User: The target is a ROK family protein from Streptomyces.

Target sequence: MRLPADIPVLELGGSHVSAALVDPVAGVIRPGTHRRMPVAPQGDAREIVDSVAGCAALLPTAASAWGIALPGPFDYATGVAWYRGVGKFDALYGMDLGRALRGTLGERMTAAAFVNDAHSFLLGEAAVGAAAGHRRAVGITLGTGVGSAFLRDGRLVCSGPLVPSEGRVDLLRVDGRPLEDTISSRAIVQRFTALAGPKAAAAVEGVREVAEQARAGSGPARAVLGEAFEALGRALGPWIVGFGASVLVVGGSITGAWDLIADPFTRGLRTAGPPLPEVRQAANPRDAALVGAAMVAPVAARGHLRTP

Starting binder: MTKKEILKQFLKDLAELLKFIVRFFKNLSKYKKEGLISSKEAKKRLEQYAEVIKYMFKRIIKIYKKKLKKA

In silico complex, binder last:
Amino acid sequence: MRLPADIPVLELGGSHVSAALVDPVAGVIRPGTHRRMPVAPQGDAREIVDSVAGCAALLPTAASAWGIALPGPFDYATGVAWYRGVGKFDALYGMDLGRALRGTLGERMTAAAFVNDAHSFLLGEAAVGAAAGHRRAVGITLGTGVGSAFLRDGRLVCSGPLVPSEGRVDLLRVDGRPLEDTISSRAIVQRFTALAGPKAAAAVEGVREVAEQARAGSGPARAVLGEAFEALGRALGPWIVGFGASVLVVGGSITGAWDLIADPFTRGLRTAGPPLPEVRQAANPRDAALVGAAMVAPVAARGHLRTP
Amino acid sequence: MTKKEILKQFLKDLAELLKFIVRFFKNLSKYKKEGLISSKEAKKRLEQYAEVIKYMFKRIIKIYKKKLKKA
């Protein structure tokens, strides 16, 4: 029996697209195959599609069944994009992205399967990372907002009574408000501005700058981060305990501030009571979503899709 | 889906929610009895979970009302 072929994958981010070949047995990027190209999130549809297709065309592969990870709003079953007013990719609204990419790439892409970026992140971390060996895992990605995924026995859990709709924790509420009003970059910056005043907030565009001010001794910055991440932990705790996760994997750009947010976040989680998950940062923060995209590729779906 | 199949799935989801509720109360009772949490802490935890359980239940009802209307 010959070994499965490497799986070509794409990861579309807000400003870049990555492509790679994934060894489906080892769950790792084939050395030397990673490609990365800029994407203009405010570009027209042709520019965006050409950037993604151009990145894919750089891969040295004859394989034509791709896995593609990308953020929402997106219909992952049909491949139709629904970005509108989310700061990126508005020009793709209503487009069948799979058809557009296949049209541009021809024989290089005859089939594609799509997966959410946070879902792909957790699938990858479960294959070879911080969630490996756990029957039930939750992943969260902390960036401009909160992405999430729920995994049981190697499969995404997107429905059922004990998982938020589509596994989306950003739709939850805390303190009588949508979670987004607490934990989004906009909410954190707005709260910092209210506490520290507009002069102190003038150079602050996002959570990274709030964290930098907290490190520099800003009491308001430290308070805002503590309040936000403690509230996040309180919102997530009952869902994680109810799901029975033994591990919670945390990724995303804000983990650069883990020293500032870990204690308040853990304090919030602890309010849900035991049994609590082990909390881990991602083992493969750059590669996990690419590996996860390979797990959903059409080749894997031919009855060789990895289950537990 | 037929109305029969929708009702069967509704009862399965409800049973799963009930198992979660029972597990929660067993754990809470155990920890209170063993002195691992105070009565005040138990009340706060109950209030937190009650809000989540209410959301879970409302969502199950909403989903299955919609499905039964279509069938």

All structures and binding effects here are computed from modelled interfaces, not measured.

The first round is Asp13Val/Arg23Gln/Tyr31Asp/Tyr49Val. On the binder's first helix, Asp13 touches target Pro161, Arg23 hydrogen-bonds to the target's Gly242 backbone, and Tyr31 rests on target Pro274. On its second, Tyr49 lies against target Pro238 and Ala272, bonding to the latter's backbone. What happens?

Advisor: The variant comes out far behind in the prediction, with no reliable placement on the target. Losing both aromatic rings may remove important support, but no single mutation can be blamed. The starting design remains the incumbent.

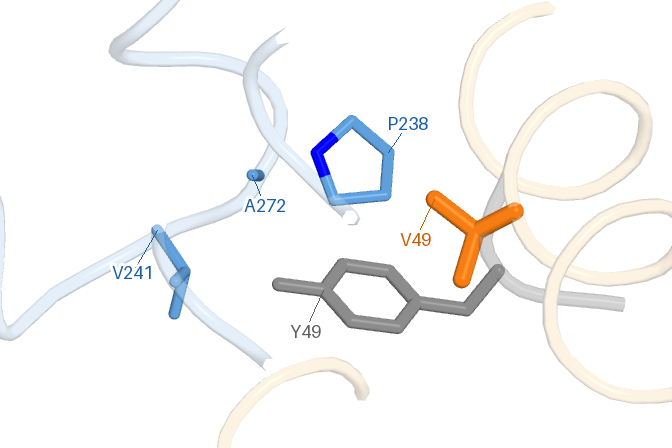
Binder mutation Tyr49Val near target Pro238, Val241 and Ala272, with the old side chain gray, the new one orange and the target blue. Throughout, dashed lines are the polar contacts of just the one model drawn; the description keeps to bonds found in a majority of the models.

User: What about Tyr49Leu alone, replacing the ring beside target Pro238 and Ala272?

Advisor: That is a large predicted loss, again without a dependable binding position. Leucine is hydrophobic but shorter and has no hydroxyl, so this site probably needs tyrosine's shape, its hydrogen bond, or both.

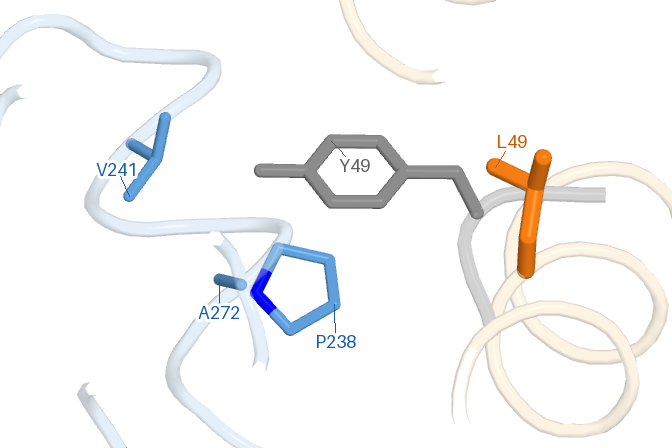
Tyr49Leu beside target Pro238, Val241 and Ala272.

User: And Arg45Tyr? Binder Arg45, on the second helix, bonds to the target's Thr271 backbone and touches Ala272 and Gly273.

Advisor: It is computed to be strongly unfavorable. The tyrosine lies against target Ala272, Gly273 and Pro274, but the backbone bond disappears, and binder Gln48 loses its bonds to target Arg234 and Thr271. Arginine's flexible, positive side chain likely suits the carbonyls at this target helix end better than a rigid ring.

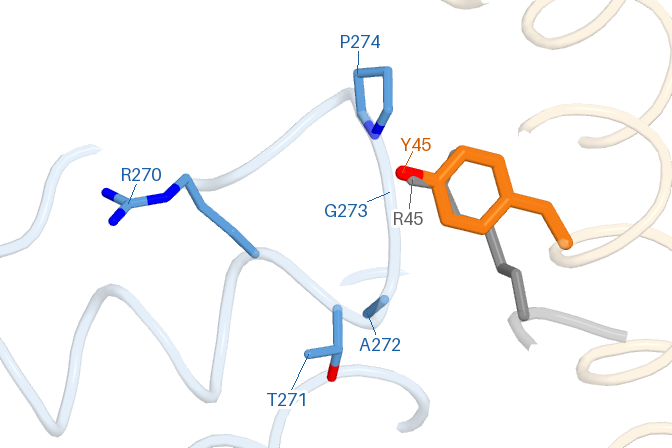
Arg45Tyr beside target Thr271, Ala272, Gly273 and Pro274.

User: Take Arg45Tyr/Arg59Gln. Besides Arg45's bond to target Thr271, this affects binder Arg59, which bonds to a target loop through the Gly160, Pro161 and Val163 backbones and Ser165.

Advisor: The pair falls far behind in the prediction. The binder shifts, with Tyr45 against target Arg234 and Thr271, and Gln59 bonding to the target's Gly160 and Val163 backbones. Arg45Tyr already loses heavily alone, so this says little about glutamine.

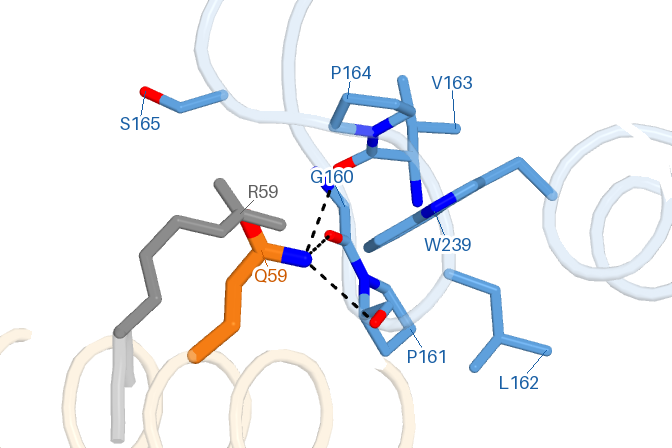
Arg59Gln at the target loop from Gly160 to Ser165, with Trp239.

User: How does Asn27Met/Lys44Gln/Tyr55Gln/Arg59Gln fare? Binder Asn27 grazes target Pro274 and Pro275, Lys44 has no lasting contact, Tyr55 leans on target Trp239, and Arg59 bonds to the Gly160 loop.

Advisor: This is a predicted gain, and it becomes the incumbent. Met27 meets target Gly273, Gln44 brushes target Arg234, and Gln55 stays against target Trp239. Gln59 bonds to the target's Val163 and Ser165 backbones and packs against Pro164. An amide can both donate and accept hydrogen bonds, which may suit that loop, but the credit belongs to the whole set.

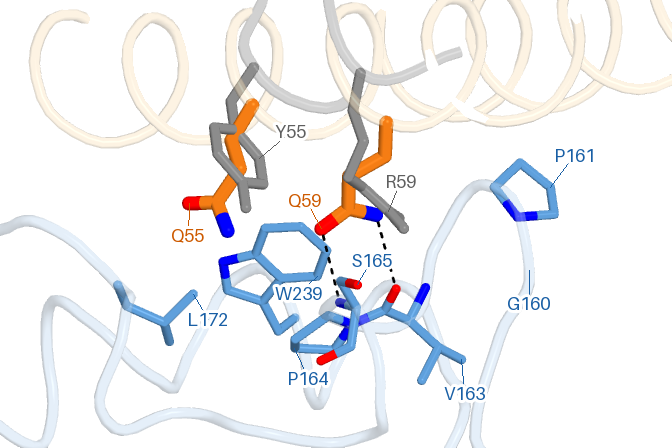
Arg59Gln and Tyr55Gln near target Val163, Pro164, Ser165 and Trp239.

User: Now Val52Ala on that incumbent. Binder Val52, midway along the second helix, sits against target Pro238 and Trp239.

Advisor: It comes out ahead in the prediction and is carried forward. Alanine keeps both contacts, while binder Phe20 trades target Pro238 for Val241, and binder Arg45 recovers the Thr271 backbone bond it lost in the previous round. A smaller side chain may let the helix settle closer, and alanine also favors helices more than valine does.

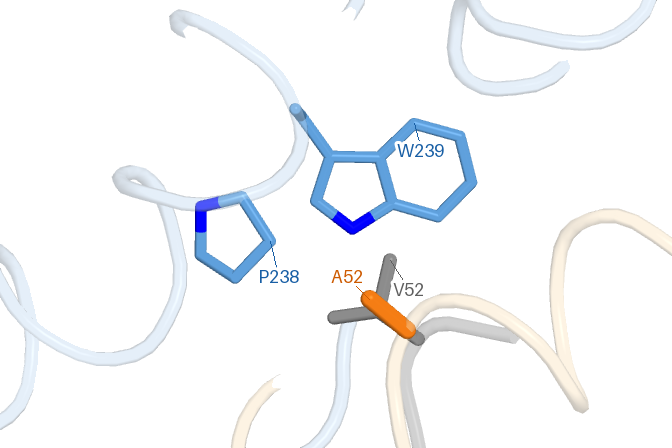
Val52Ala against target Pro238 and Trp239.

User: What does Arg45Tyr do in this background, where the arginine bonds to target Thr271 and touches Ala272?

Advisor: The predicted loss is again large. Tyr45 only packs against target Thr271, and binder Gln48 loses its hold on that residue. A new salt bridge from binder Glu51 to target Arg173 does not compensate, suggesting that the bonds around Thr271 matter.

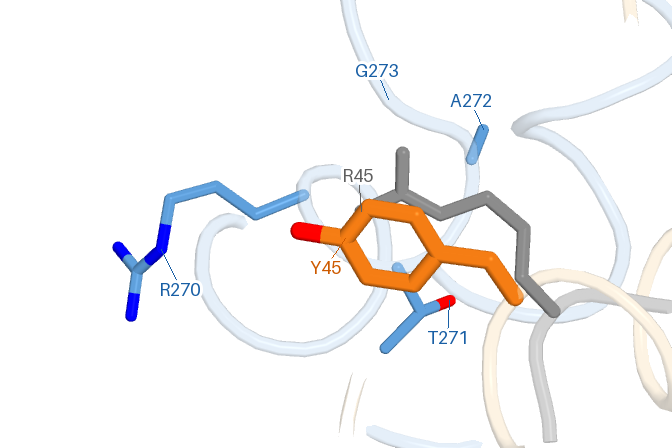
Arg45Tyr near target Arg270, Thr271, Ala272 and Gly273.

User: Consider Asp13Glu/Arg23Lys/Gln55Leu/Met56Phe. Binder Asp13 touches target Pro161, Arg23 now just skims target Val241 and Gly242, Gln55 contacts target Leu172 and Trp239, and Met56 lies against target Leu162 and Trp239.

Advisor: The set is computed to be very unfavorable, and no trustworthy complex emerges. Phenylalanine might crowd a space that flexible methionine fits, but the contacts cannot identify the cause.

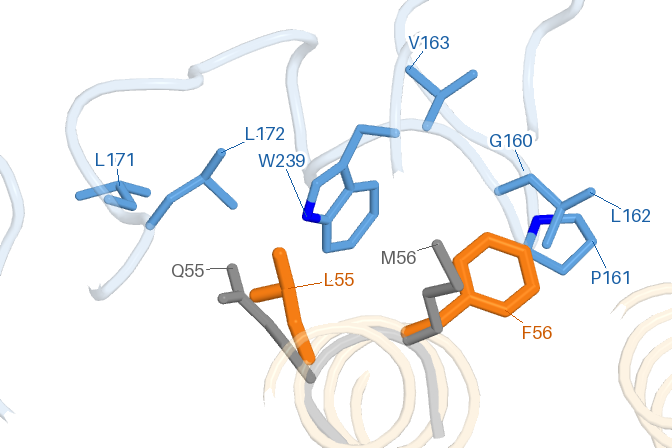
Met56Phe and Gln55Leu near target Leu162, Leu172 and Trp239, with the variant overlaid on the earlier design's pose.

User: What about Asp13Glu/Arg45Tyr/Gln48Met/Gln59Leu? Binder Asp13 touches target Pro161, Arg45 and Gln48 bond to target Thr271, Gln48 also to the Arg234 backbone, and Gln59 to the Gly160 loop.

Advisor: The prediction puts it far behind. The binder moves to another surface, with Tyr45 at target Arg36, Met37 and Pro38, Met48 grazing target Leu58, Leu59 on target Arg108, and Glu13 near the like-charged target Glu107. Removing polar anchors at both ends of the original site plausibly explains the move.

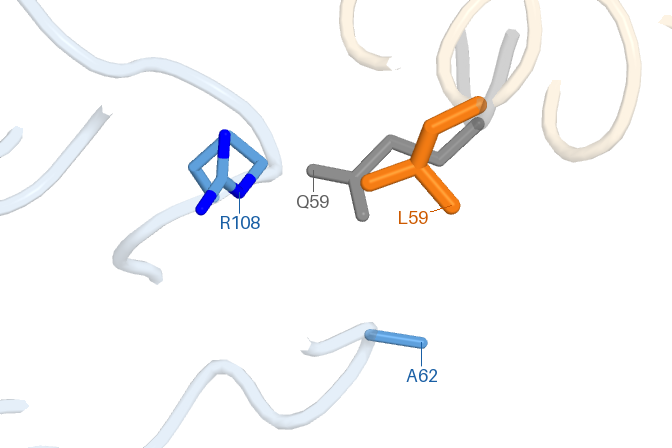
Gln59Leu near target Ala62 and Arg108, with the old binder overlaid on the new pose.

User: And Gln59Asn? Binder Gln59 bonds to the target's Gly160, Val163 and Ser165 backbones and rests against Pro164 and Trp239.

Advisor: The change is computed to be unfavorable. Asparagine only brushes target Val163, Pro164, Ser165 and Trp239, and the bonds vanish. It offers the same amide on a chain one carbon shorter, so reach appears to matter.

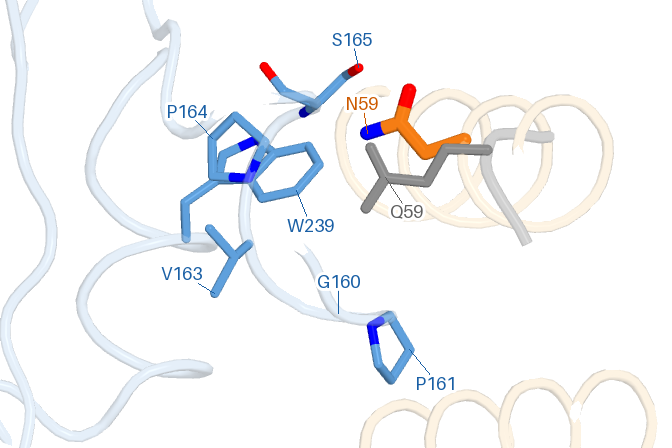
Gln59Asn beside target Gly160, Val163, Pro164, Ser165 and Trp239.

User: How about Tyr31Leu/Tyr49Phe? Binder Tyr31 rests on target Pro274, while Tyr49 contacts target Pro238 and bonds to the Ala272 backbone.

Advisor: This one comes out behind in the prediction. Neither new residue keeps a consistent target contact, and binder Phe20 leaves target Leu162. The missing hydroxyl at 49 may be responsible, though losing the ring at 31 could also contribute.

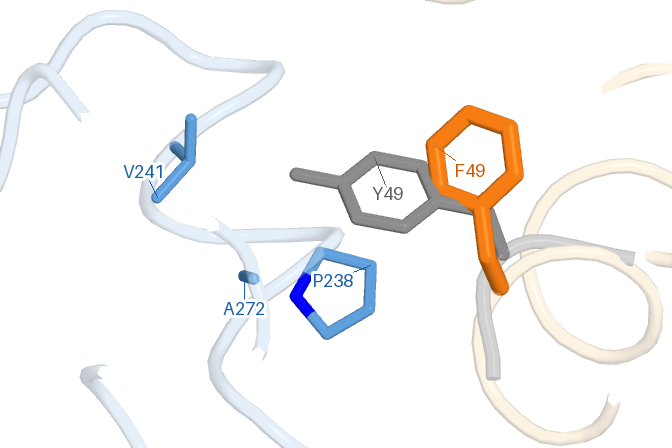
Tyr49Phe near target Pro238, Val241 and Ala272.

User: Take Tyr49Phe/Glu51Asn, changing that same tyrosine at target Ala272 along with binder Glu51, which lightly touches target Arg173.

Advisor: A large predicted loss results. Phe49 just grazes target Pro238, Asn51 finds no regular partner, and binder Tyr31 leaves target Pro274. Both Phe49 variants suggest that a ring without the hydroxyl is insufficient, although neither isolates it, and here a negative charge near Arg173 is also lost.

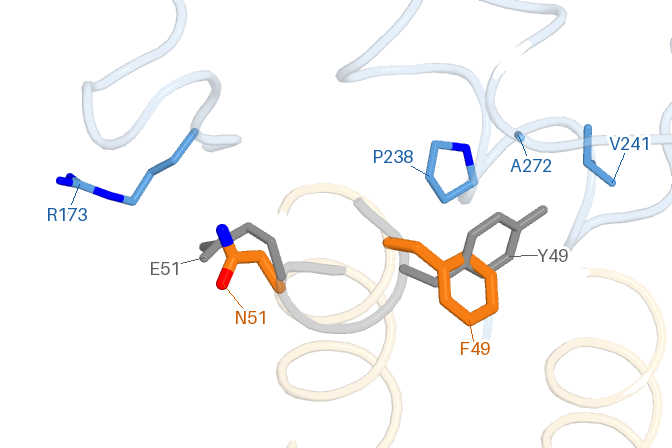
Tyr49Phe and Glu51Asn with target Arg173, Pro238, Val241 and Ala272.

User: What of Arg23Leu/Gln48Met/Ala52Met/Gln55Ile? Binder Arg23 skims target Val241 and Gly242, and Gln48 bonds to target Arg234 and Thr271. Binder Ala52 touches target Pro238 and Trp239, and Gln55 touches target Leu172 and Trp239.

Advisor: These are computed to be strongly unfavorable together. Leu23 has no steady partner, and Met48 packs against target Pro238, Thr271 and Ala272 without the hydrogen bonds. Met52 keeps alanine's contacts, while Ile55 retains only target Trp239. Binder Gln59 also loses its bond to target Gly160. Bulk at 52 and lost polarity at 48 are both plausible causes.

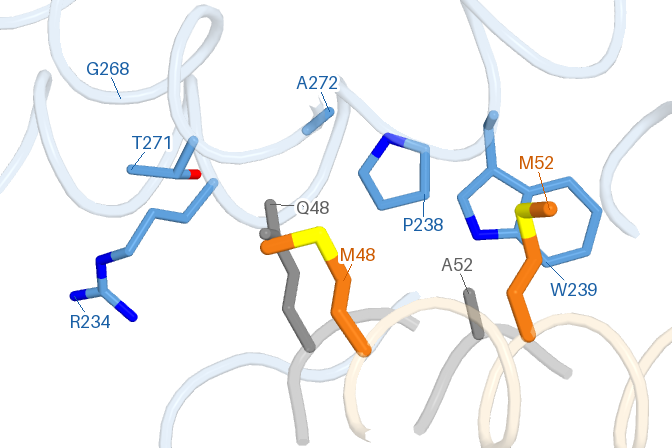
Gln48Met and Ala52Met near target Arg234, Pro238, Trp239 and Thr271.

User: And Gln48Asp/Lys54Ala? Binder Gln48 bonds to the target's Arg234 backbone and to Thr271, also touching Pro238. Binder Lys54 makes no sustained target contact.

Advisor: The pair comes out ahead in the prediction and becomes the incumbent. Asp48 forms a salt bridge with target Arg234, despite lying near the negative target Asp175, and binder Glu51 forms one with target Arg173. Ala54 stays off the interface. A more negative helix likely complements these arginines, but either mutation could contribute.

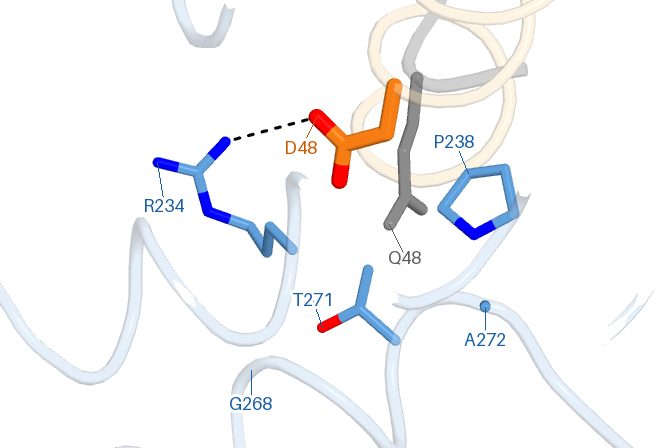
Gln48Asp near target Arg234, Pro238 and Thr271.

User: Which design is best overall, and what does this target want?

Advisor: The best carries Asn27Met/Lys44Gln/Gln48Asp/Val52Ala/Lys54Ala/Tyr55Gln/Arg59Gln. It is far ahead of the start in predicted binding, with a confidently modelled interface.

Final binder: MTKKEILKQFLKDLAELLKFIVRFFKMLSKYKKEGLISSKEAKQRLEDYAEAIAQMFKQIIKIYKKKLKKA

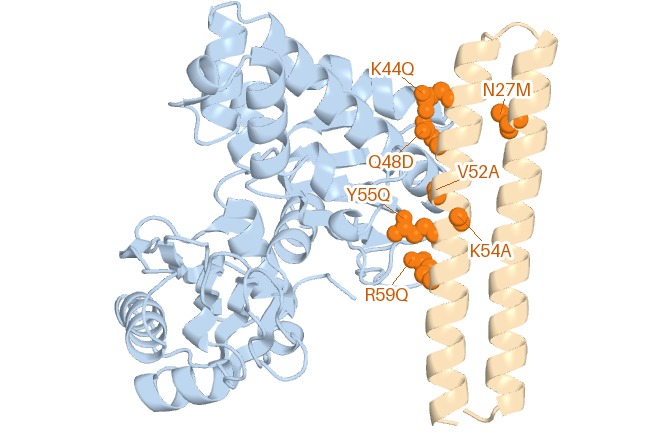
The whole final complex, with the target pale blue, the binder pale orange, and side chains that differ from the start as orange spheres.

The predictions favor a binder whose second helix combines close central packing with well-placed polar groups. Single mutations support arginine at 45 for the target's Thr271 backbone, tyrosine at 49 for Pro238 and the Ala272 backbone, small alanine at 52 against Pro238 and Trp239, and glutamine over asparagine at 59 to reach the Gly160 loop.

Combined mutations suggest acidic residues at binder positions 48 and 51, facing target Arg234 and Arg173, and glutamine at 55, which in the final model bonds to the target's Leu171 and Arg173 backbones. Binder Phe20 and Met56 pack around target Leu162, and Tyr31 against Pro274, though none was tested alone.

The predictions argue against tyrosine at 45, replacing Tyr49, shortening Gln59, and, less certainly, adding bulk at 52 or trading the polar anchors for hydrophobic side chains.